Scientist: The target is a peptidase C39-like domain-containing protein from an Erysipelotrichaceae bacterium, possibly just one domain of it: MNQNMTLKNIDYLKIEDSSLYGCDQLWYGKPWQRLSGCGPTCASMMVLYQTDPKRAPKTKEEAISVMNVIWTYVTPGFGGINRLDRFYNGLSKYFTSLNLPYTKHNLEVSKLVEHRPSLSEVSEFIQSGLLEDSPIAFLNLNNGKVHNLEAYHWVLIVGIDVEGPDHVLVHILDGGERLIIDLALWLETTTSSGGFIYYTFISP

The starting minibinder is: SRRERRREAAKRAVAAYEKDPDNPKLREFLRRNMGGRVSAVTAAELAEVLEDHLDDPDFDQDYDELRELA

Modelled complex:
């Protein structure tokens, strides 16, 4: 059974006066930030989508302002943000600093094949996030056979197409671009670890 | 000193990168540490990054690995 789910308002992440969606780590001012910044960049898109009161497209300057703030919470060291906890510990501190009651959801994909979640478990996790209108941060430390996905990289999942039990595609934002990648193929062929994170917020 | 050892490792790595930007060991090191934007790295940018981290204890392993690569 085919299922298509997307964020309700992807245009909140559109960059005004451009064809771009989401943030690009190359917008950071320092070379280390540009080289290592995919984690804080991905986290910034989540912040812009879920918490920015301007429910509308962003100027590039507005996006960069958020990126600079989030850098101080989700700060790359050696290896970049190469574990889920380095991402969510930092981003959770940011939400706590704003007194935003949140629930963090994460799903680890182990380097050890026998400990990995199934495709259906991964697909259901992503669908649960999208059902709550939450984008999902995705870390992959090896792209497997998915040639249009960069290895050692964070991207933001903004949609999913379930085309069969072994055919699952996700729509991602990466470097200001909207792409479709083969999630089933990634999970089958990746040789390292990764995972997924999303946040939901409870109204006071 | 640690700072001096790191500076020497950095100089050799930058020089190697300038001679062969396609050096597979250096490109894999940068890819592994830079999140997939390796193609945007110039020799000058690599030099700046390495200079900025000379005193950062969190980067001990980075410089040890760089010394082995160069």
């Amino acid at each position: 059974m085919n299922q298509n789910m997307t964020l309700k308002n992807i245009d909140y992440l559109k960059i005004e006066d451009s064809s771009l969606y989401g943030c690009d780590q190359l917008w950071y001012g320092k070379p280390w930030q540009r080289l290592s910044g995919c984690g804080p960049t991905c986290a910034s898109m989540m912040v812009l989508y879920q918490t920015d009161p301007k429910r509308a497209p962003k100027t590039k300057e507005e996006a960069i302002s958020v990126m600079n703030v989030i850098w101080t919470y989700v700060t790359p060291g050696f290896g970049g943000i190469n574990r889920l906890d380095r991402f969510y510990n930092g981003l959770s501190k940011y939400f706590t600093s704003l007194n935003l009651p949140y629930t963090k959801h994460n799903l680890e994909v182990s380097k050890l094949v026998e400990h990995r979640p199934s495709l259906s478990e991964v697909s259901e996790f992503i669908q649960s996030g999208l059902l709550e209108d939450s984008p999902i941060a995705f870390l992959n430390l090896n792209n497997g056979k998915v040639h249009n996905l960069e290895a050692y990289h964070w991207v933001l999942i903004v949609g999913i197409d379930v085309e069969g039990p072994d055919h699952v595609l996700v729509h991602i934002l990466d470097g200001g671009e909207r792409l479709i990648i083969d999630l089933a193929l990634w999970l089958e062929t990746t040789t390292s670890s990764g995972g997924f994170i999303y946040y939901t917020f409870i109204s006071p | 000193s640690r700072r001096e050892r790191r500076r020497e490792a950095a100089k050799r790595a930058v020089a190697a990168y300038e001679k062969d930007p396609d050096n597979p060991k250096l490109r894999e090191f940068l890819r592994r540490n830079m999140g997939g934007r390796v193609s945007a790295v110039t020799a000058a940018e690599l030099a700046e990054v390495l200079e900025d981290h000379l005193d950062d204890p969190d980067f001990d392993q980075d410089y040890d690995e760089l010394r082995e690569l160069a």

Colleague: Every structure and every effect on binding we discuss comes from computation, with no experiment behind it.

Scientist: What does Ala40→Ser/Val49→His do to the binder?

Colleague: The pair is predicted to be damaging. It adds a hydroxyl in a loop and puts a polar ring in place of a hydrophobic side chain in helix 3. Neither the starting design nor this mutant docks in a reliable position, so I can't blame a particular contact or mutation. The starting design remains the parent, the one we build on and compare against.

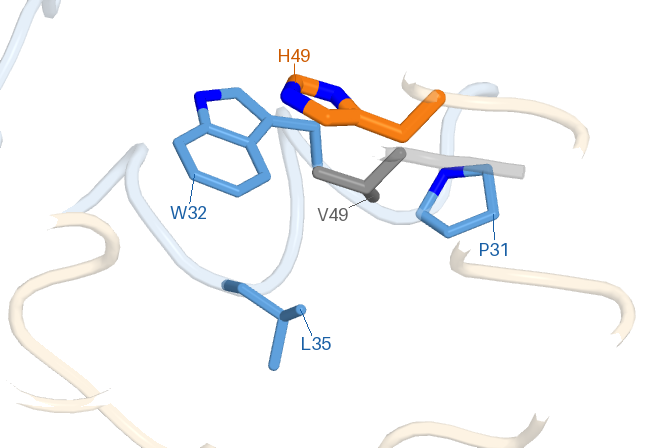
Val49→His near target Pro31, Trp32 and Leu35, with the old side chain in gray, the new one in orange and target residues in blue. In every panel, a dashed line is a polar contact in that particular model; only those that persist from model to model count as bonds in the text.

Scientist: And Glu65→Met, in helix 4?

Colleague: That is also predicted to be damaging, and it is dropped. An acid gives way to a flexible hydrophobic side chain, but the binder's placement is uncertain with either, leaving the result unexplained.

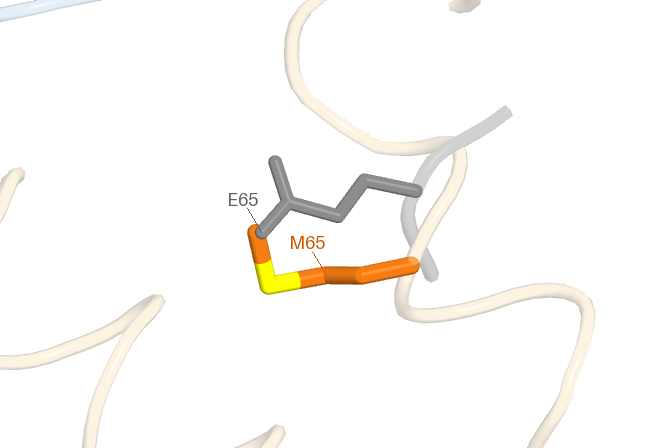
Glu65→Met, with the old binder laid onto the new pose and no target residue close enough to draw.

Scientist: How about Val41→Ile?

Colleague: This loop mutation is predicted to be tolerated, with little change. Isoleucine keeps valine's branched, nonpolar character and adds a carbon. The docking is still unresolved, and the parent keeps valine.

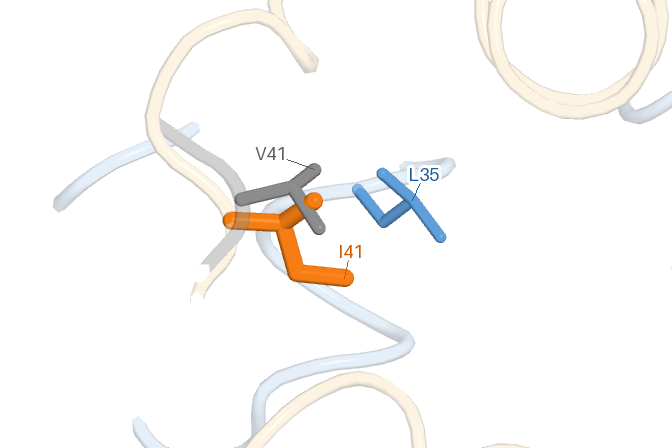
Val41→Ile beside target Leu35.

Scientist: What happens with Ala40→Leu/Glu45→Ala?

Colleague: Together they are predicted to be damaging, so neither is kept. The loop gains bulk while helix 3 loses a negative charge. Without a trustworthy complex, or either mutation on its own, their effects can't be separated.

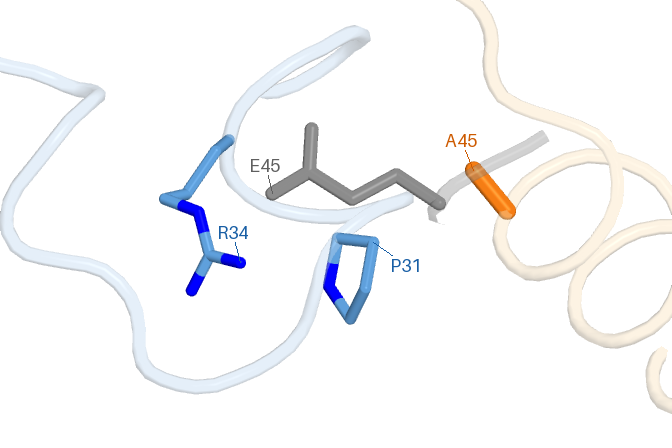
Glu45→Ala near target Pro31 and Arg34.

Scientist: What about Arg32→Tyr, in helix 2?

Colleague: Tyrosine there is predicted to be damaging. It exchanges a long, positively charged side chain for a stiffer aromatic one. Again there are no dependable contacts to interpret, and arginine stays.

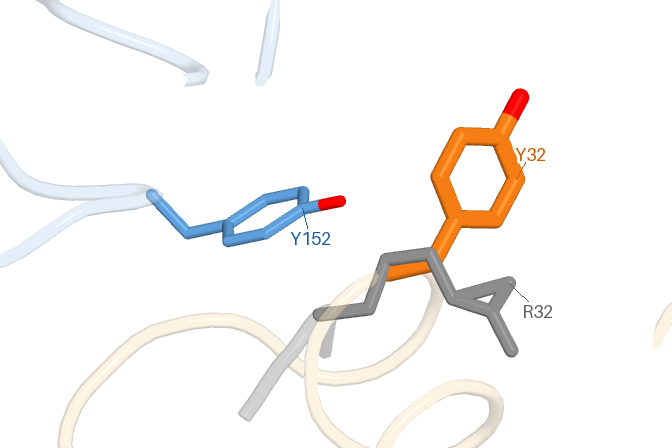
Arg32→Tyr beside target Tyr152.

Scientist: And Gln61→Phe?

Colleague: It is predicted to be advantageous, and this mutant becomes the parent. With glutamine in this loop the binder has no well-defined position. With phenylalanine it does, and the new ring rests against target Phe78. Aromatic rings can shield each other from water, so this pairing plausibly helps anchor the binder.

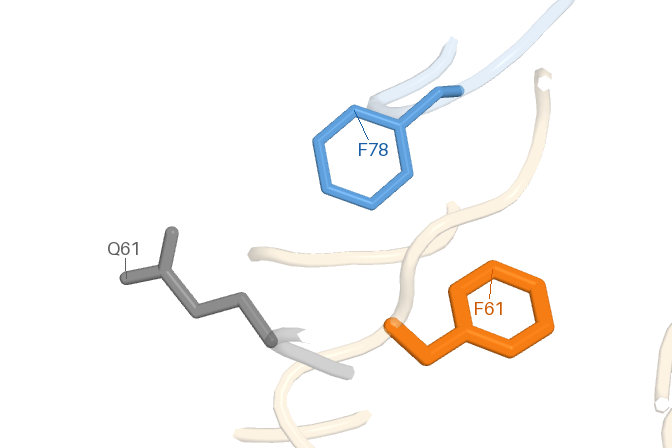
Gln61→Phe beside target Phe78, with the old binder laid onto the new pose.

Scientist: How does Glu48→Tyr fare on that parent?

Colleague: It is predicted to be severely damaging. Glu48, in helix 3, only grazes target Pro31, yet with tyrosine the docking becomes unreliable again. So faint a contact doesn't account for so large an effect. We keep glutamate.

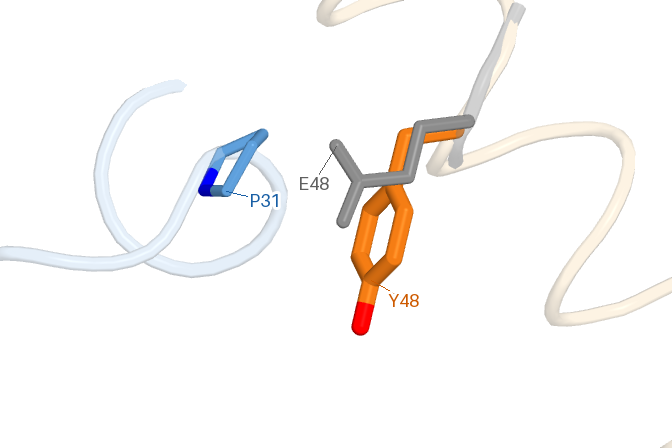
Glu48→Tyr near target Pro31.

Scientist: What does Phe59→Tyr change?

Colleague: Very little overall, as it is predicted to be tolerated. In the parent, this loop phenylalanine lies against target Trp32, Gly77 and Phe78. Tyrosine keeps the first two, loses Phe78 and forms a hydrogen bond to the backbone of target Pro76. The polar gain may roughly offset the lost ring contact. The parent stays as it is.

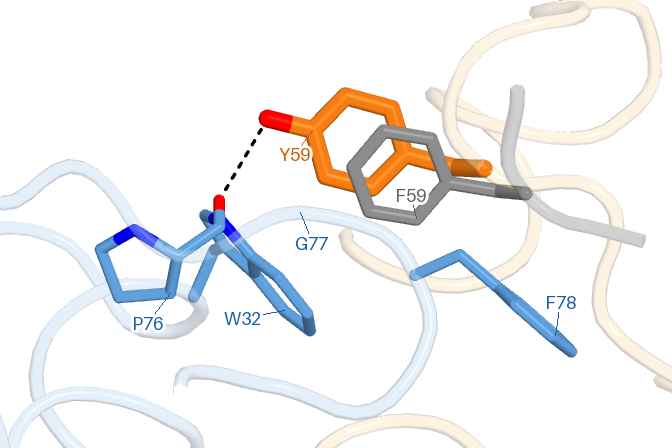
Phe59→Tyr among target Trp32, Pro76, Gly77 and Phe78.

Scientist: And Ala40→Asp?

Colleague: The mutation is predicted to be damaging and isn't carried forward. Ala40 sits against target Arg34, so you might expect an acid to form a salt bridge. Instead, the binder's position becomes uncertain. Perhaps the spot suits a small side chain, and aspartate can't reach a geometry that repays its loss of surrounding water.

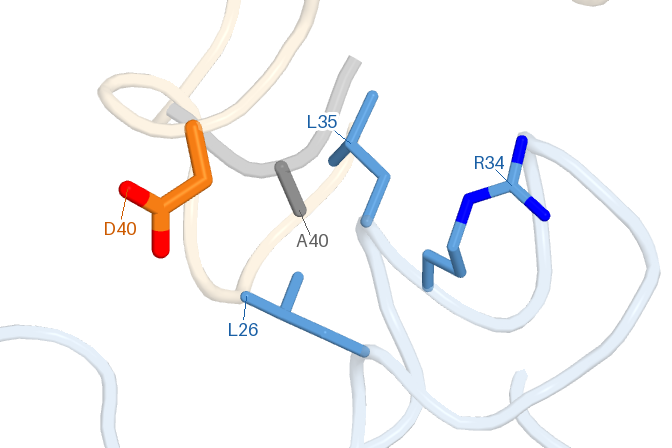
Ala40→Asp near target Leu26, Arg34 and Leu35.

Scientist: What comes of Glu28→Ala/Val49→Leu?

Colleague: That combination is predicted to be highly damaging, and we leave it behind. In the parent, Glu28 in helix 2 hydrogen-bonds to target Tyr152, while Val49 nestles against target Pro31 and Trp32. The mutant has no reliable docking. Alanine can't make that side-chain hydrogen bond, and leucine branches differently from valine, so either or both could be responsible.

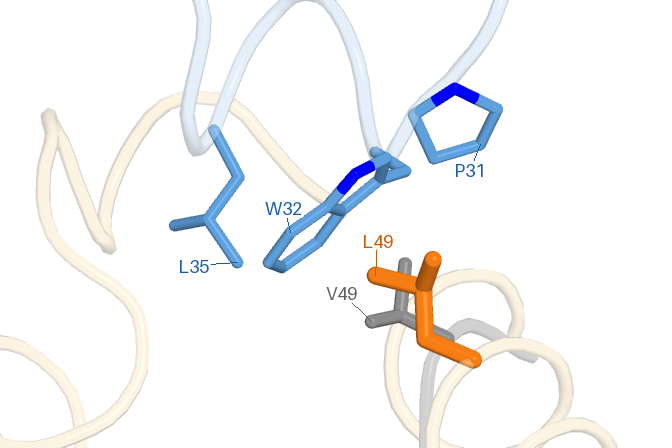
Val49→Leu near target Pro31, Trp32 and Leu35.

Scientist: How about Gly35→Leu/Pro57→Asp?

Colleague: These loop mutations are jointly predicted to be advantageous, and both enter the parent. Binder Gly35 only skims target Ser36, Cys38, Gly79, Gly80 and Tyr152, whereas leucine presses against target Asn82 and Tyr152, plausibly filling space that glycine leaves empty. Position 57 has no consistent target contact before or after, but it could affect the loop's shape, so leucine can't take sole credit.

The interface also shifts. Binder Met34, Leu50 and His53 gain contact with target Phe78. Meanwhile, binder Asn33 loses its backbone hydrogen bond to target Gly79, and binder Phe59 leaves target Trp32.

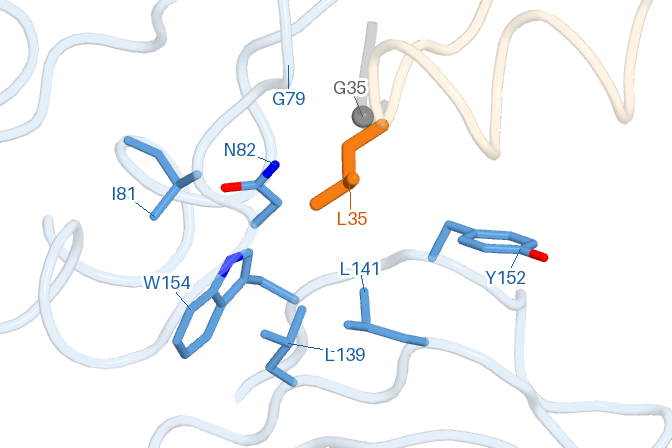
Gly35→Leu among target Gly79, Ile81, Asn82, Leu139, Leu141, Tyr152 and Trp154.

Scientist: What about Met34→Leu, in helix 2?

Colleague: On this parent it is predicted to be damaging, so methionine stays. Methionine touches target Trp32 and Phe78, while leucine touches target Trp32 and Leu35. Binder Leu50 and Phe61 lose contact with Phe78 as well. The likely cost is that loosening of the cluster around the target's ring.

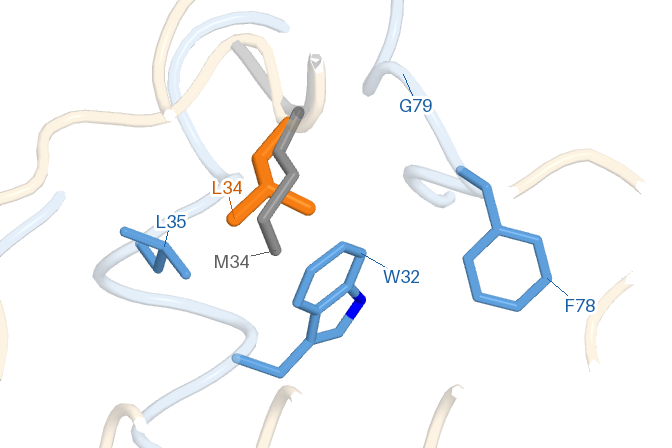
Met34→Leu among target Trp32, Leu35, Phe78 and Gly79.

Scientist: And Val49→Ile?

Colleague: Isoleucine is predicted to be advantageous and joins the parent. It preserves valine's contacts with target Pro31 and Trp32 and also reaches target Leu35. It probably covers this hydrophobic patch better while keeping valine's branching near the backbone. Histidine and leucine appear here only alongside other mutations, so they offer no clean comparison.

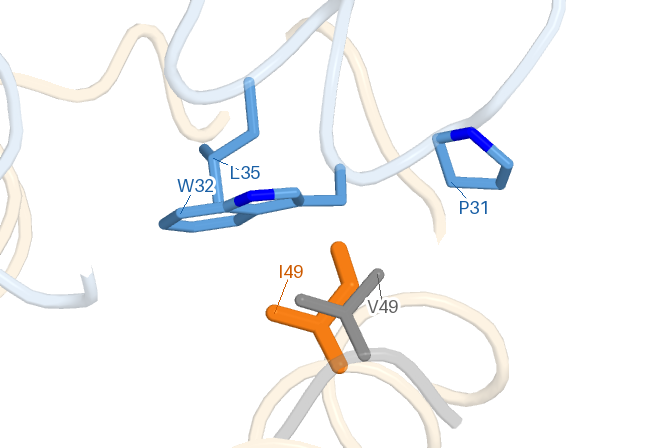
Val49→Ile against target Pro31, Trp32 and Leu35.

Scientist: With Ile49 in place, what does Met34→Leu do?

Colleague: Now it is predicted to be tolerated, though with no clear gain, so methionine is retained. Here methionine contacts target Trp32, Leu35 and Phe78, and leucine gives up only Trp32. Elsewhere, binder Arg37 gains contact with target Glu150, while binder Ile49 loses target Leu35 and binder Leu50 loses target Phe78. Position 34 holds on to Phe78 this time, which may explain the milder outcome. A mutation's effect can depend on its neighbors.

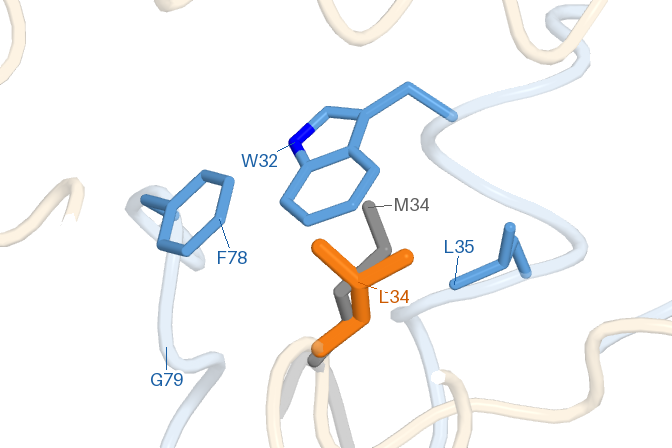
Met34→Leu in the Ile49 parent, near target Trp32, Leu35, Phe78 and Gly79.

Scientist: What about Arg31→Ser?

Colleague: It is predicted to be advantageous, and it is kept. Binder Arg31, in helix 2, leans on target Tyr152, which serine hardly reaches. However, binder Leu35 gains contact with target Leu139, while binder Ile49 slips off target Leu35. Removing the long side chain may let the binder's Leu35 settle deeper, though these contact changes alone don't establish why.

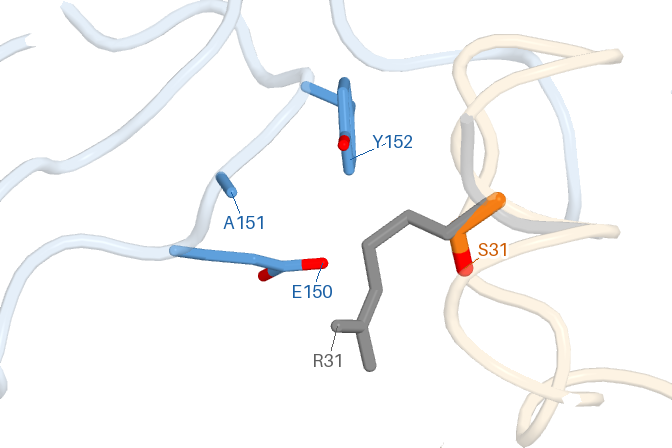
Arg31→Ser near target Glu150, Ala151 and Tyr152.

Scientist: Which design comes out best overall?

Colleague: The one carrying Arg31→Ser/Gly35→Leu/Val49→Ile/Pro57→Asp/Gln61→Phe. It is predicted to bind far better than the starting design, and its modelled interface is well defined. Its sequence is: SRRERRREAAKRAVAAYEKDPDNPKLREFLSRNMLGRVSAVTAAELAEILEDHLDDDDFDFDYDELRELA

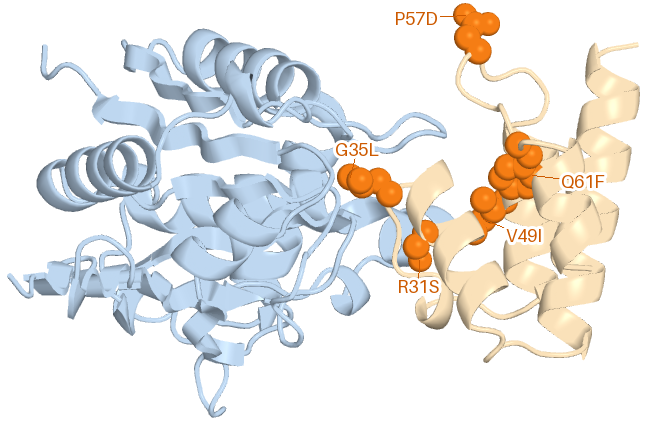
The whole final complex, with the target in pale blue, the binder in pale orange and side chains that differ from the start as orange spheres.

Scientist: So what does this target want from a binder?

Colleague: The predictions favor aromatic and hydrophobic side chains around target Phe78, supplied by binder Met34, Leu50, His53, Phe59 and Phe61. They favor branched nonpolar residues on the target's helical patch, with binder Ile49 against Pro31 and Trp32, and binder Val41 against Pro31 and Leu35. Binder position 35 suits a leucine, which meets target Gly80, Ile81, Asn82, Leu139 and Tyr152, and nearby position 31 does better with a small serine than with arginine.

Polar partners complete the modelled interface, although their individual contributions aren't isolated. Binder Arg37 forms salt bridges with target Glu150 and Asp174 and hydrogen-bonds to target His153 and the backbone of target Leu35. Binder Glu45 pairs with target Arg34, and binder Asp58 with target Arg86. Binder Glu28 hydrogen-bonds to target Tyr152, and binder Asp56 to the backbone of target Phe78.

The predictions argue against tyrosine at binder position 48, aspartate at 40, and Glu28→Ala combined with Val49→Leu. Tyrosine at 32 and methionine at 65 also look unfavorable, though only in a binder whose docking is uncertain. Even a conservative swap such as Met34→Leu deserves caution if it pulls the binder's hydrophobic cluster away from target Phe78.